Substitutions in a nanobody against a cadherin domain-containing protein

The nanobody in this example covers a patch of strands and neighbouring loops on a cadherin domain-containing protein from a Fimbriimonadaceae bacterium. The strands present leucine, threonine and histidine side chains, while the loops are rich in glycine and acidic residues. The effects described here are not measured: they are computed by evaluating the binding interface in predicted structures.

Target sequence, possibly one domain of the protein: MKTWQVIAAASAVYLGGCAGFAAYVPDGNTNTGGTPLQCAAITLSTNTNPQAPQGSDTEEVLQITNGQVNTLHGRSPGDAVVTLSITGLPNGLGFTFADGETQPTRTVPLNSTWNEDIHYLPDGTIQPGDYQVTIRAQEQGCPAVTQNVTVSVIGGG

Starting nanobody: EVQLLESGGGLVQPGGSLRLSCAASGRTSGIFVMGWFRQAPGKGREFVATIIWSVGRPYYGDSVKGRFTISRDNSKNTAYLQMNSLRAEDTAVYYCAALDNQHLSVRDPGNMDYWGQGTQVTVSS

The two are predicted to dock like this:
């Protein structure tokens, strides 16, 4: 199926419901304020309170699951292409995705889970304590899916 | 400022080994990573290896995985690149680099804050 613009067709609400017609814009929105109806149902799962000793590499796994595929026109079946990122890192807390990347792109096939090795890298200057960070996975043109994490930096004493 | 002093390059036969060293001096307490990038004639700088300074976690470029090993000695502020099973395509100028910003990719030469002078490695068949 080639990429096509899809026109939303809505049933009149007065008739007891909206007819299900999903509009999607596979390489961009033909309506610049349009709805991102063609977004994969991405979910994130990881340790939400890692214990990270100062000066140590604390390894965790971020699971990125593509549980649904928008079957409307213009999308490759099964694949979601997401960019990963993290926000809220304080000074003294380093972080990488696999291979040392900070904004890698991952392809997650339909009904699959991508296991991303992630690393919390507190140095010796960060004070022990709890720090809030947010991991993000985002398809282009879609809202980000987020996972809040409390990183407990523990002292080396 | 941080200064990076490199050593250890030279001429070696295919299959041979070399060890590069990079000593950091100056205000080194803020270094997040140190490592090497290389530049062959007519090419851009290619990621070779970096090591997270505080914890010792290494990262490697695909072309050198299994053949090169990066390590560090914190007491000497020095990183080492052990290059084994060298091939003609490893011929390049090897640049030591360091990055302070803990939130940038460790693989991108454009992120690096400090560079060494470069060391020629030549693998002659």
């Amino acid at each position: 199926m080639k990429t096509w613009q899809v026109i939303a067709a809505a049933s009149a609400v007065y008739l007891g419901g909206c007819a299900g017609f999903a509009a999607y814009v596979p390489d961009g929105n033909t309506n610049t304020g349009g709805t991102p109806l063609q977004c994969a149902a991405i979910t994130l799962s990881t340790n939400t309170n890692p214990q990270a000793p100062q000066g140590s590499d604390t390894e965790e796994v971020l699971q990125i699951t593509n549980g649904q595929v928008n079957t409307l026109h213009g999308r490759s079946p099964g694949d979601a292409v997401v960019t990963l990122s993290i926000t809220g890192l304080p000074n003294g807390l380093g972080f990488t995705f696999a291979d040392g990347e900070t904004q890698p792109t991952r392809t997650v096939p339909l009904n699959s889970t991508w296991n991303e090795d992630i690393h919390y890298l507190p140095d010796g200057t960060i004070q022990p304590g709890d720090y809030q960070v947010t991991i993000r996975a985002q398809e282009q043109g879609c809202p980000a899916v987020t996972q809040n994490v409390t990183v407990s930096v523990i002292g080396g004493g | 400022e941080v200064q990076l002093l490199e050593s250890g390059g030279g001429l070696v036969q295919p299959g041979g080994s070399l060890r590069l060293s990079c000593a950091a001096s100056g205000r080194t307490s803020g270094i997040f990573v140190m490592g090497w990038f290389r530049q062959a004639p007519g090419k851009g700088r290619e990621f070779v290896a970096t090591i997270i300074w505080s914890v010792g976690r290494p990262y490697y470029g695909d072309s050198v995985k299994g053949r090169f090993t990066i390590s560090r000695d914190n007491s000497k502020n020095t990183a080492y690149l052990q290059m084994n099973s060298l091939r003609a395509e490893d011929t390049a100028v090897y640049y030591c680099a360091a990055l302070d910003n803990q939130h940038l990719s460790v693989r991108d030469p454009g992120n690096m804050d400090y560079w060494g002078q470069g060391t020629q490695v030549t693998v002659s068949s």

Numbering is sequential along each chain and follows no antibody scheme. At the start, binder F32 in CDR1 and I52 in CDR2 rest against target L121. Other CDR2 residues reach target G55 to D57, T96, D99, G100, H119 and D123. CDR3 lies along parts of the target segment from L89 to T102 and also meets target D123. Each variant is made from, and compared with, the best design so far, called the template.

1. R107Y, in CDR3, has a strongly negative predicted effect. In the template, the arginine lies against target D99, G100 and E101 and hydrogen bonds to the D99 backbone. With tyrosine, no reliable binding pose emerges. A rigid, neutral ring is probably a poor replacement for a flexible, positive side chain beside this acidic loop.

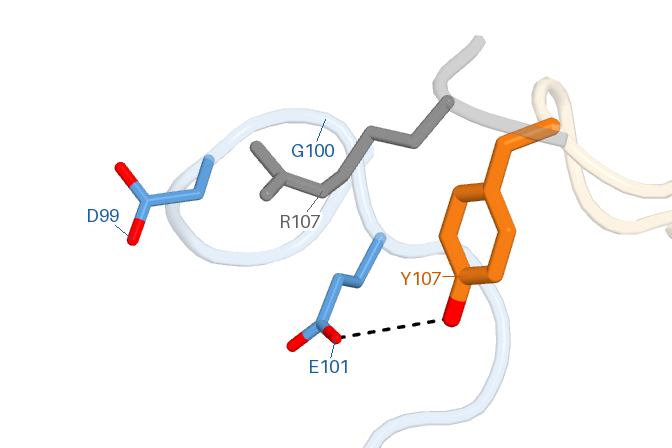
Binder R107Y beside target D99, G100 and E101, with the old side chain in gray, the new one in orange and target residues in blue. Throughout, dashed lines are the polar contacts of just the one model drawn; the text goes by what most predictions agree on, which may be fewer bonds.

2. R107K ranks far lower than the template. Lysine preserves the positive charge that faced target D99 and E101, yet the nanobody can no longer be placed with confidence. Charge alone therefore seems insufficient, and the flat guanidinium group of arginine, with its several hydrogen bond donors, may be what suits the loop.

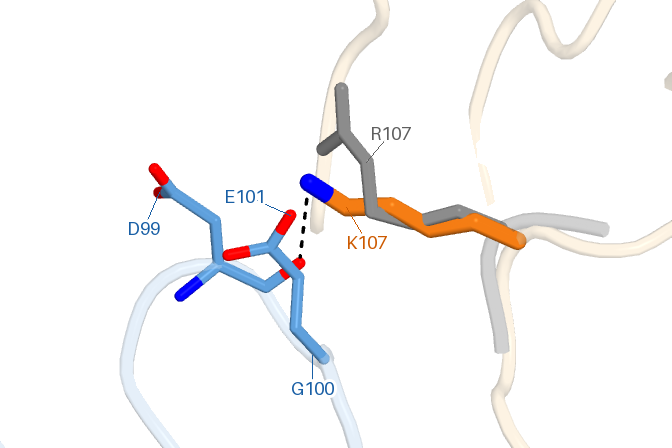
Binder R107K with target D99, G100 and E101.

3. S105G, also in CDR3, is expected to reduce affinity. Both serine and glycine hydrogen bond to target T102 through their backbone, so the contacts do not explain the difference. One possibility is that glycine makes CDR3 more flexible and its bound shape harder to hold.

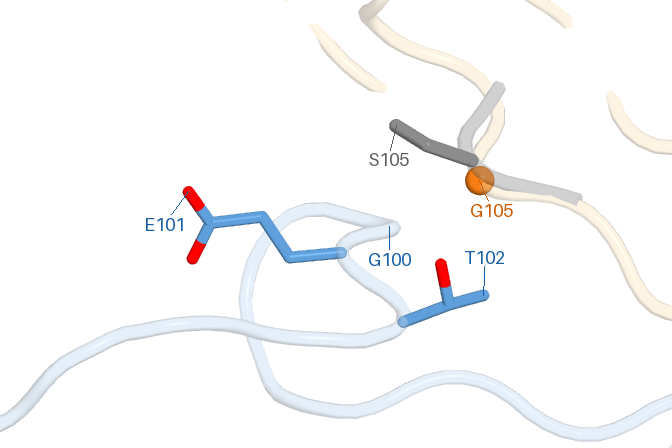
Binder S105G near target G100, E101 and T102.

4. R57K, in CDR2, brings a large predicted loss. Binder R57 forms a salt bridge with target D57 and a hydrogen bond with target H119, and it lies against both. The lysine variant gives no dependable model of the complex. Its shorter side chain, ending in a single amine, may be unable to serve both partners.

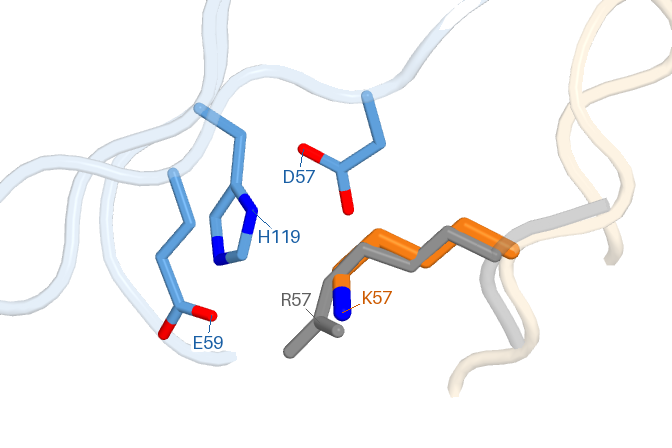
Binder R57K with target D57, E59 and H119.

5. Y59K, in CDR2, is predicted to be severely damaging. The tyrosine rests on target D99 and G100 and hydrogen bonds to target T96, whereas the placement of the lysine variant is uncertain. Although a positive charge might seem to suit the nearby aspartate, the result suggests that a flat ring matters more here.

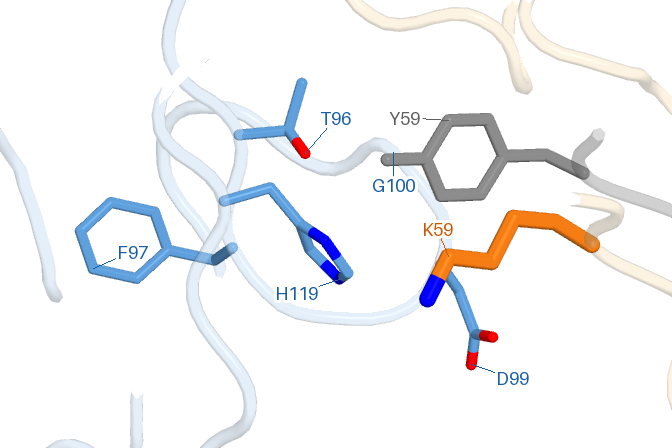
Binder Y59K among target T96, F97, D99, G100 and H119.

6. H103I, in CDR3, ranks far lower. The histidine touches target L89 and hydrogen bonds to the backbone of target P90 and L93. Isoleucine could in principle pair with a leucine, but its side chain cannot form hydrogen bonds, which may be part of why no convincing pose is found.

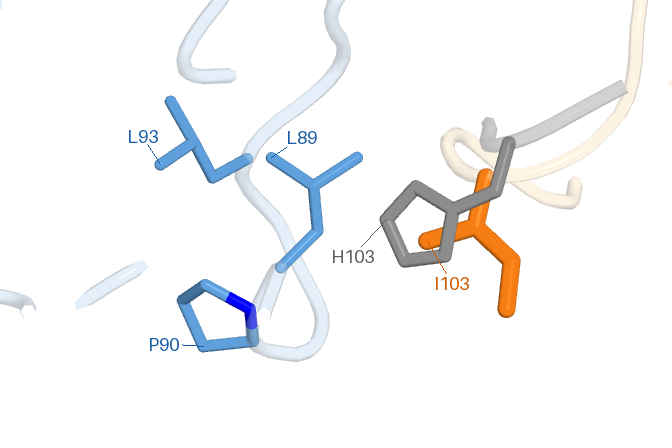
Binder H103I beside target L89, P90 and L93.

7. For H103G, the predicted effect is strongly negative. Glycine removes the side chain that reached target L89, P90 and L93, and the binding mode becomes unclear. Since glycine adds no bulk, crowding is an unlikely cause, and the histidine appears to make a contribution of its own.

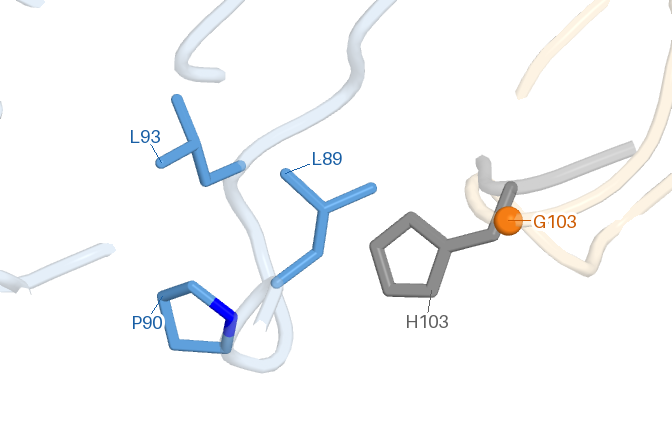
Binder H103G with target L89, P90 and L93.

8. L104F, in CDR3, is expected to reduce affinity sharply. The leucine only grazes target T102, yet phenylalanine leaves the nanobody without a well-defined position on the target. So slight a contact does not account for the result, though the larger ring might disturb the neighbouring CDR3 residues.

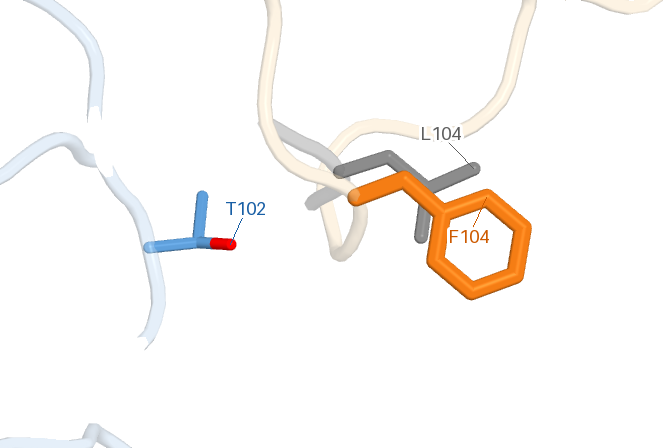
Binder L104F near target T102.

9. H103N gives a large predicted loss. Asparagine can mimic some of the hydrogen bonding of histidine, but this variant yields no trustworthy complex. Polarity alone apparently cannot replace a ring that both lies against target L89 and reaches the nearby target backbone.

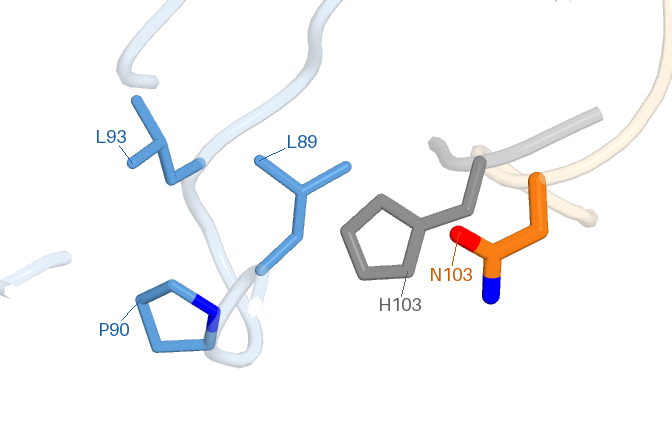
Binder H103N beside target L89, P90 and L93.

10. L104V is expected to enhance affinity, and the variant becomes the template. Like leucine, valine makes only glancing contact with target T102, but elsewhere binder F32 now touches target G94. Given the result with phenylalanine, a smaller side chain here may help the binder's loops settle against the target.

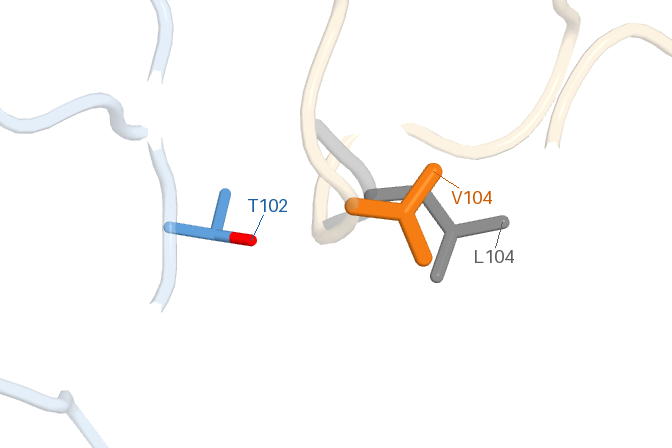
Binder L104V near target T102.

11. Y59F has a positive predicted effect and joins L104V in the template. The ring stays against target D99 and G100, while the hydrogen bond to target T96 disappears with the hydroxyl. Binder Q102 gains a backbone-to-backbone hydrogen bond with target F95, and binder V55 loses contact with target G55. The hydroxyl thus seems dispensable, and removing it may allow a favourable shift of the interface.

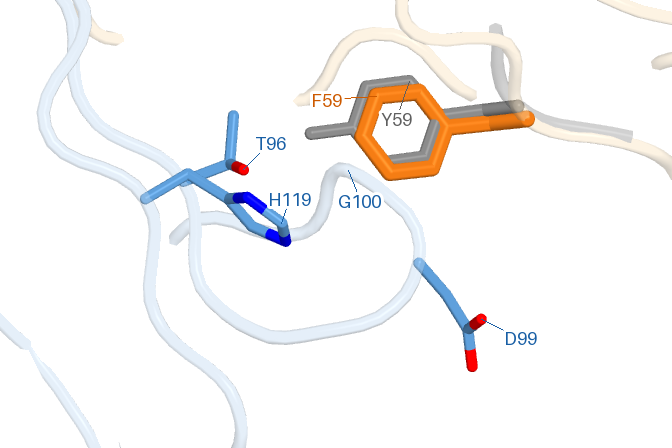
Binder Y59F with target T96, D99, G100 and H119.

12. R57Q is predicted to be highly damaging. In the current template, the arginine forms salt bridges with target D57 and E59 and hydrogen bonds to target H119. Glutamine only brushes these residues. The backbone bond between binder Q102 and target F95 is also lost, and added contacts from binder V55 to target G55 and binder R107 to target G100 do not compensate. Taken with R57K, this suggests that the site needs both the charge and the shape of arginine.

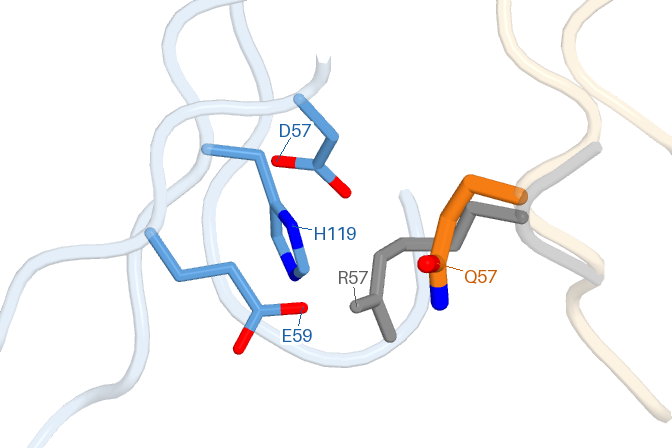
Binder R57Q with target D57, E59 and H119.

13. F59H ranks higher and is carried forward. Histidine lies on target D99 and G100 as phenylalanine did, and the only other change is that binder R57 no longer nestles against target D57, although their salt bridge remains. These contacts do not explain the improvement. A smaller, more polar ring may simply be a better match for this polar loop.

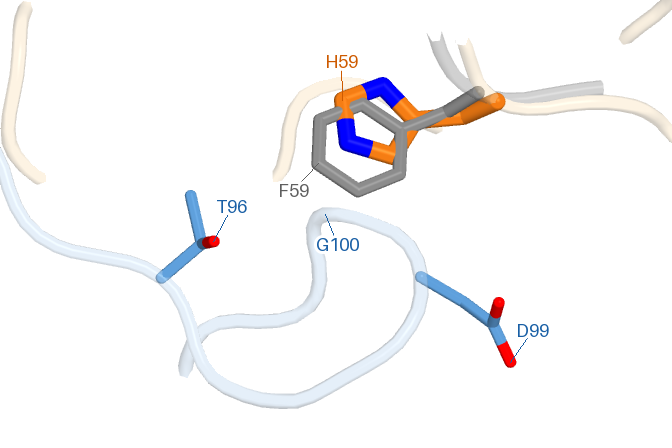
Binder F59H beside target T96, D99 and G100.

14. H103F is expected to reduce affinity greatly. In the template, histidine contacts target L89 and hydrogen bonds to the backbone of target L93, while the phenylalanine variant cannot be positioned reliably. Aromatic character alone seems inadequate, which points to a need for the combination of compact ring and polar nitrogens in histidine.

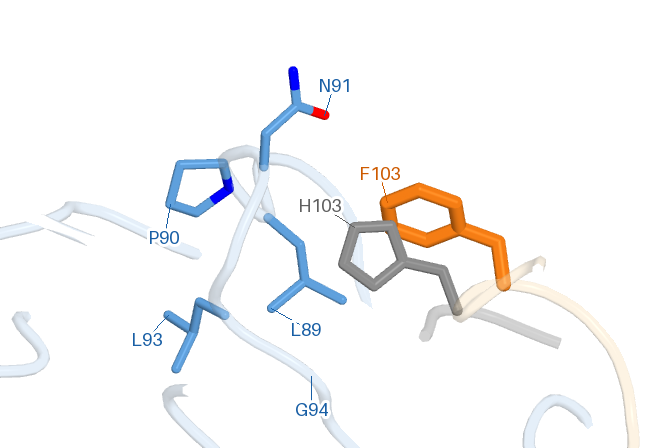
Binder H103F among target L89, P90, N91, L93 and G94.

15. V33A, in CDR1, is predicted to be tolerated, ranking about level with the template, and is not adopted. Neither side chain makes a consistent contact with the target, which probably explains the indifference. Binder H59 gains a hydrogen bond to the backbone of target G100, with no clear benefit.

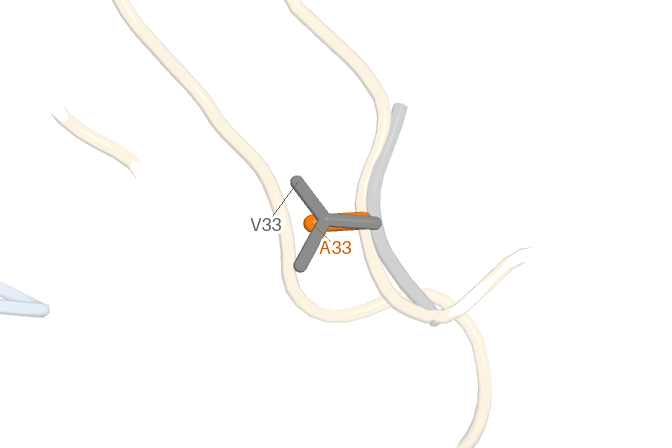
Binder V33A, with no target residue close enough to be drawn.

16. F32L, in CDR1, has a strongly negative predicted effect. The phenylalanine sits against target L121, a hydrophobic strand residue that binder I52 also touches. Leucine is hydrophobic too, but the variant has no credible bound arrangement. The broad face of the ring may be needed to cover this spot.

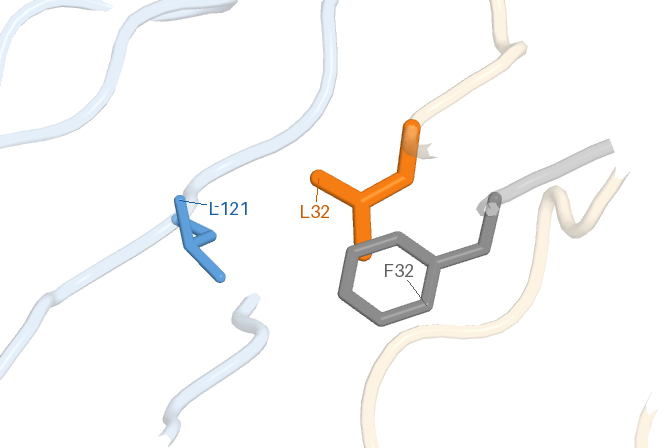
Binder F32L beside target L121.

17. R107Q ranks far below the template. Glutamine keeps the hydrogen bond to the backbone of target D99, but loses the arginine's close fit against target D99 and E101 and the salt bridge it now makes with E101. Binder H59 gains a bond to the backbone of target G100, while binder Q102 loses its bond to target F95. Hydrogen bonding alone, like charge alone, seems unable to replace arginine.

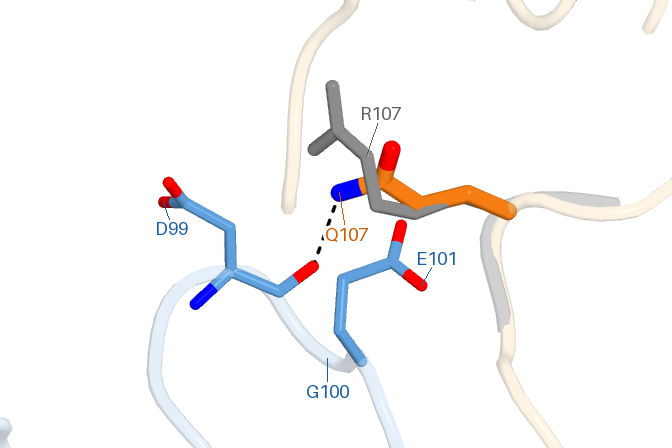
Binder R107Q with target D99, G100 and E101.

18. S105F produces a large predicted loss. Serine bonds to target T102 through its backbone, which phenylalanine could also do in principle, but the modelled complex is too uncertain to show contacts. The ring may be too bulky. As glycine also ranks lower, the position appears to prefer a small side chain to either a large one or none.

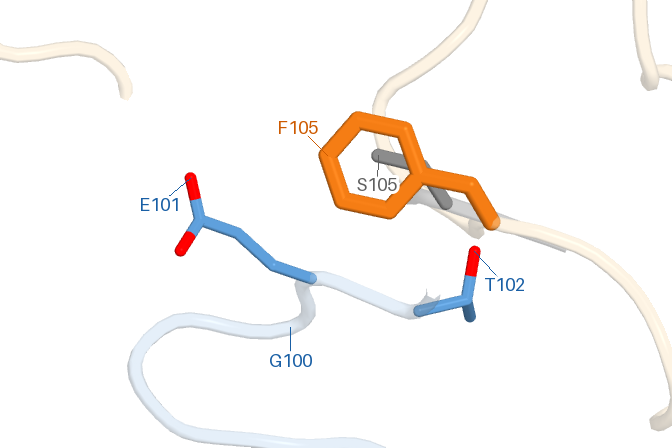
Binder S105F near target G100, E101 and T102.

The best design overall is variant 13, which carries L104V and Y59H, the latter reached by way of phenylalanine. It ranks far higher than the starting nanobody, and its interface is predicted with confidence.

Final nanobody: EVQLLESGGGLVQPGGSLRLSCAASGRTSGIFVMGWFRQAPGKGREFVATIIWSVGRPHYGDSVKGRFTISRDNSKNTAYLQMNSLRAEDTAVYYCAALDNQHVSVRDPGNMDYWGQGTQVTVSS

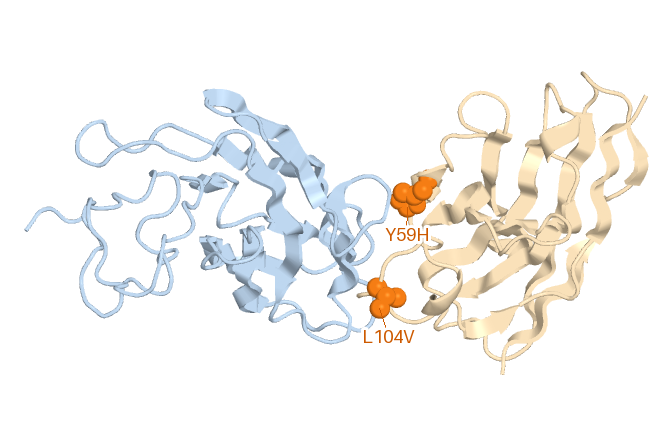
The whole final complex, with the target in pale blue, the binder in pale orange and the side chains that differ from the start as orange spheres.

Against this target, the predictions favour a binder with arginine at both acidic sites: R57 facing target D57 and H119, and R107 facing target D99 and E101. They also favour histidine at binder position 103, against target L89 and the L93 backbone, and phenylalanine at position 32, against target L121. Backbone hydrogen bonds from binder Q102, S105 and V106 to target F95, T102 and G100, respectively, further support the modelled interface, although positions 102 and 106 are untested.

The predicted gains come from modest changes beside these anchors. Binder position 59 does best with a ring over target D99 and G100, with histidine ranking highest of those tried, and position 104 does best with the compact valine. The predictions argue against lysine or glutamine in place of either arginine, tyrosine at 107, lysine at 59, leucine at 32 and every tested replacement of H103. They likewise disfavour a bulky ring at 104 or 105, and glycine in place of S105.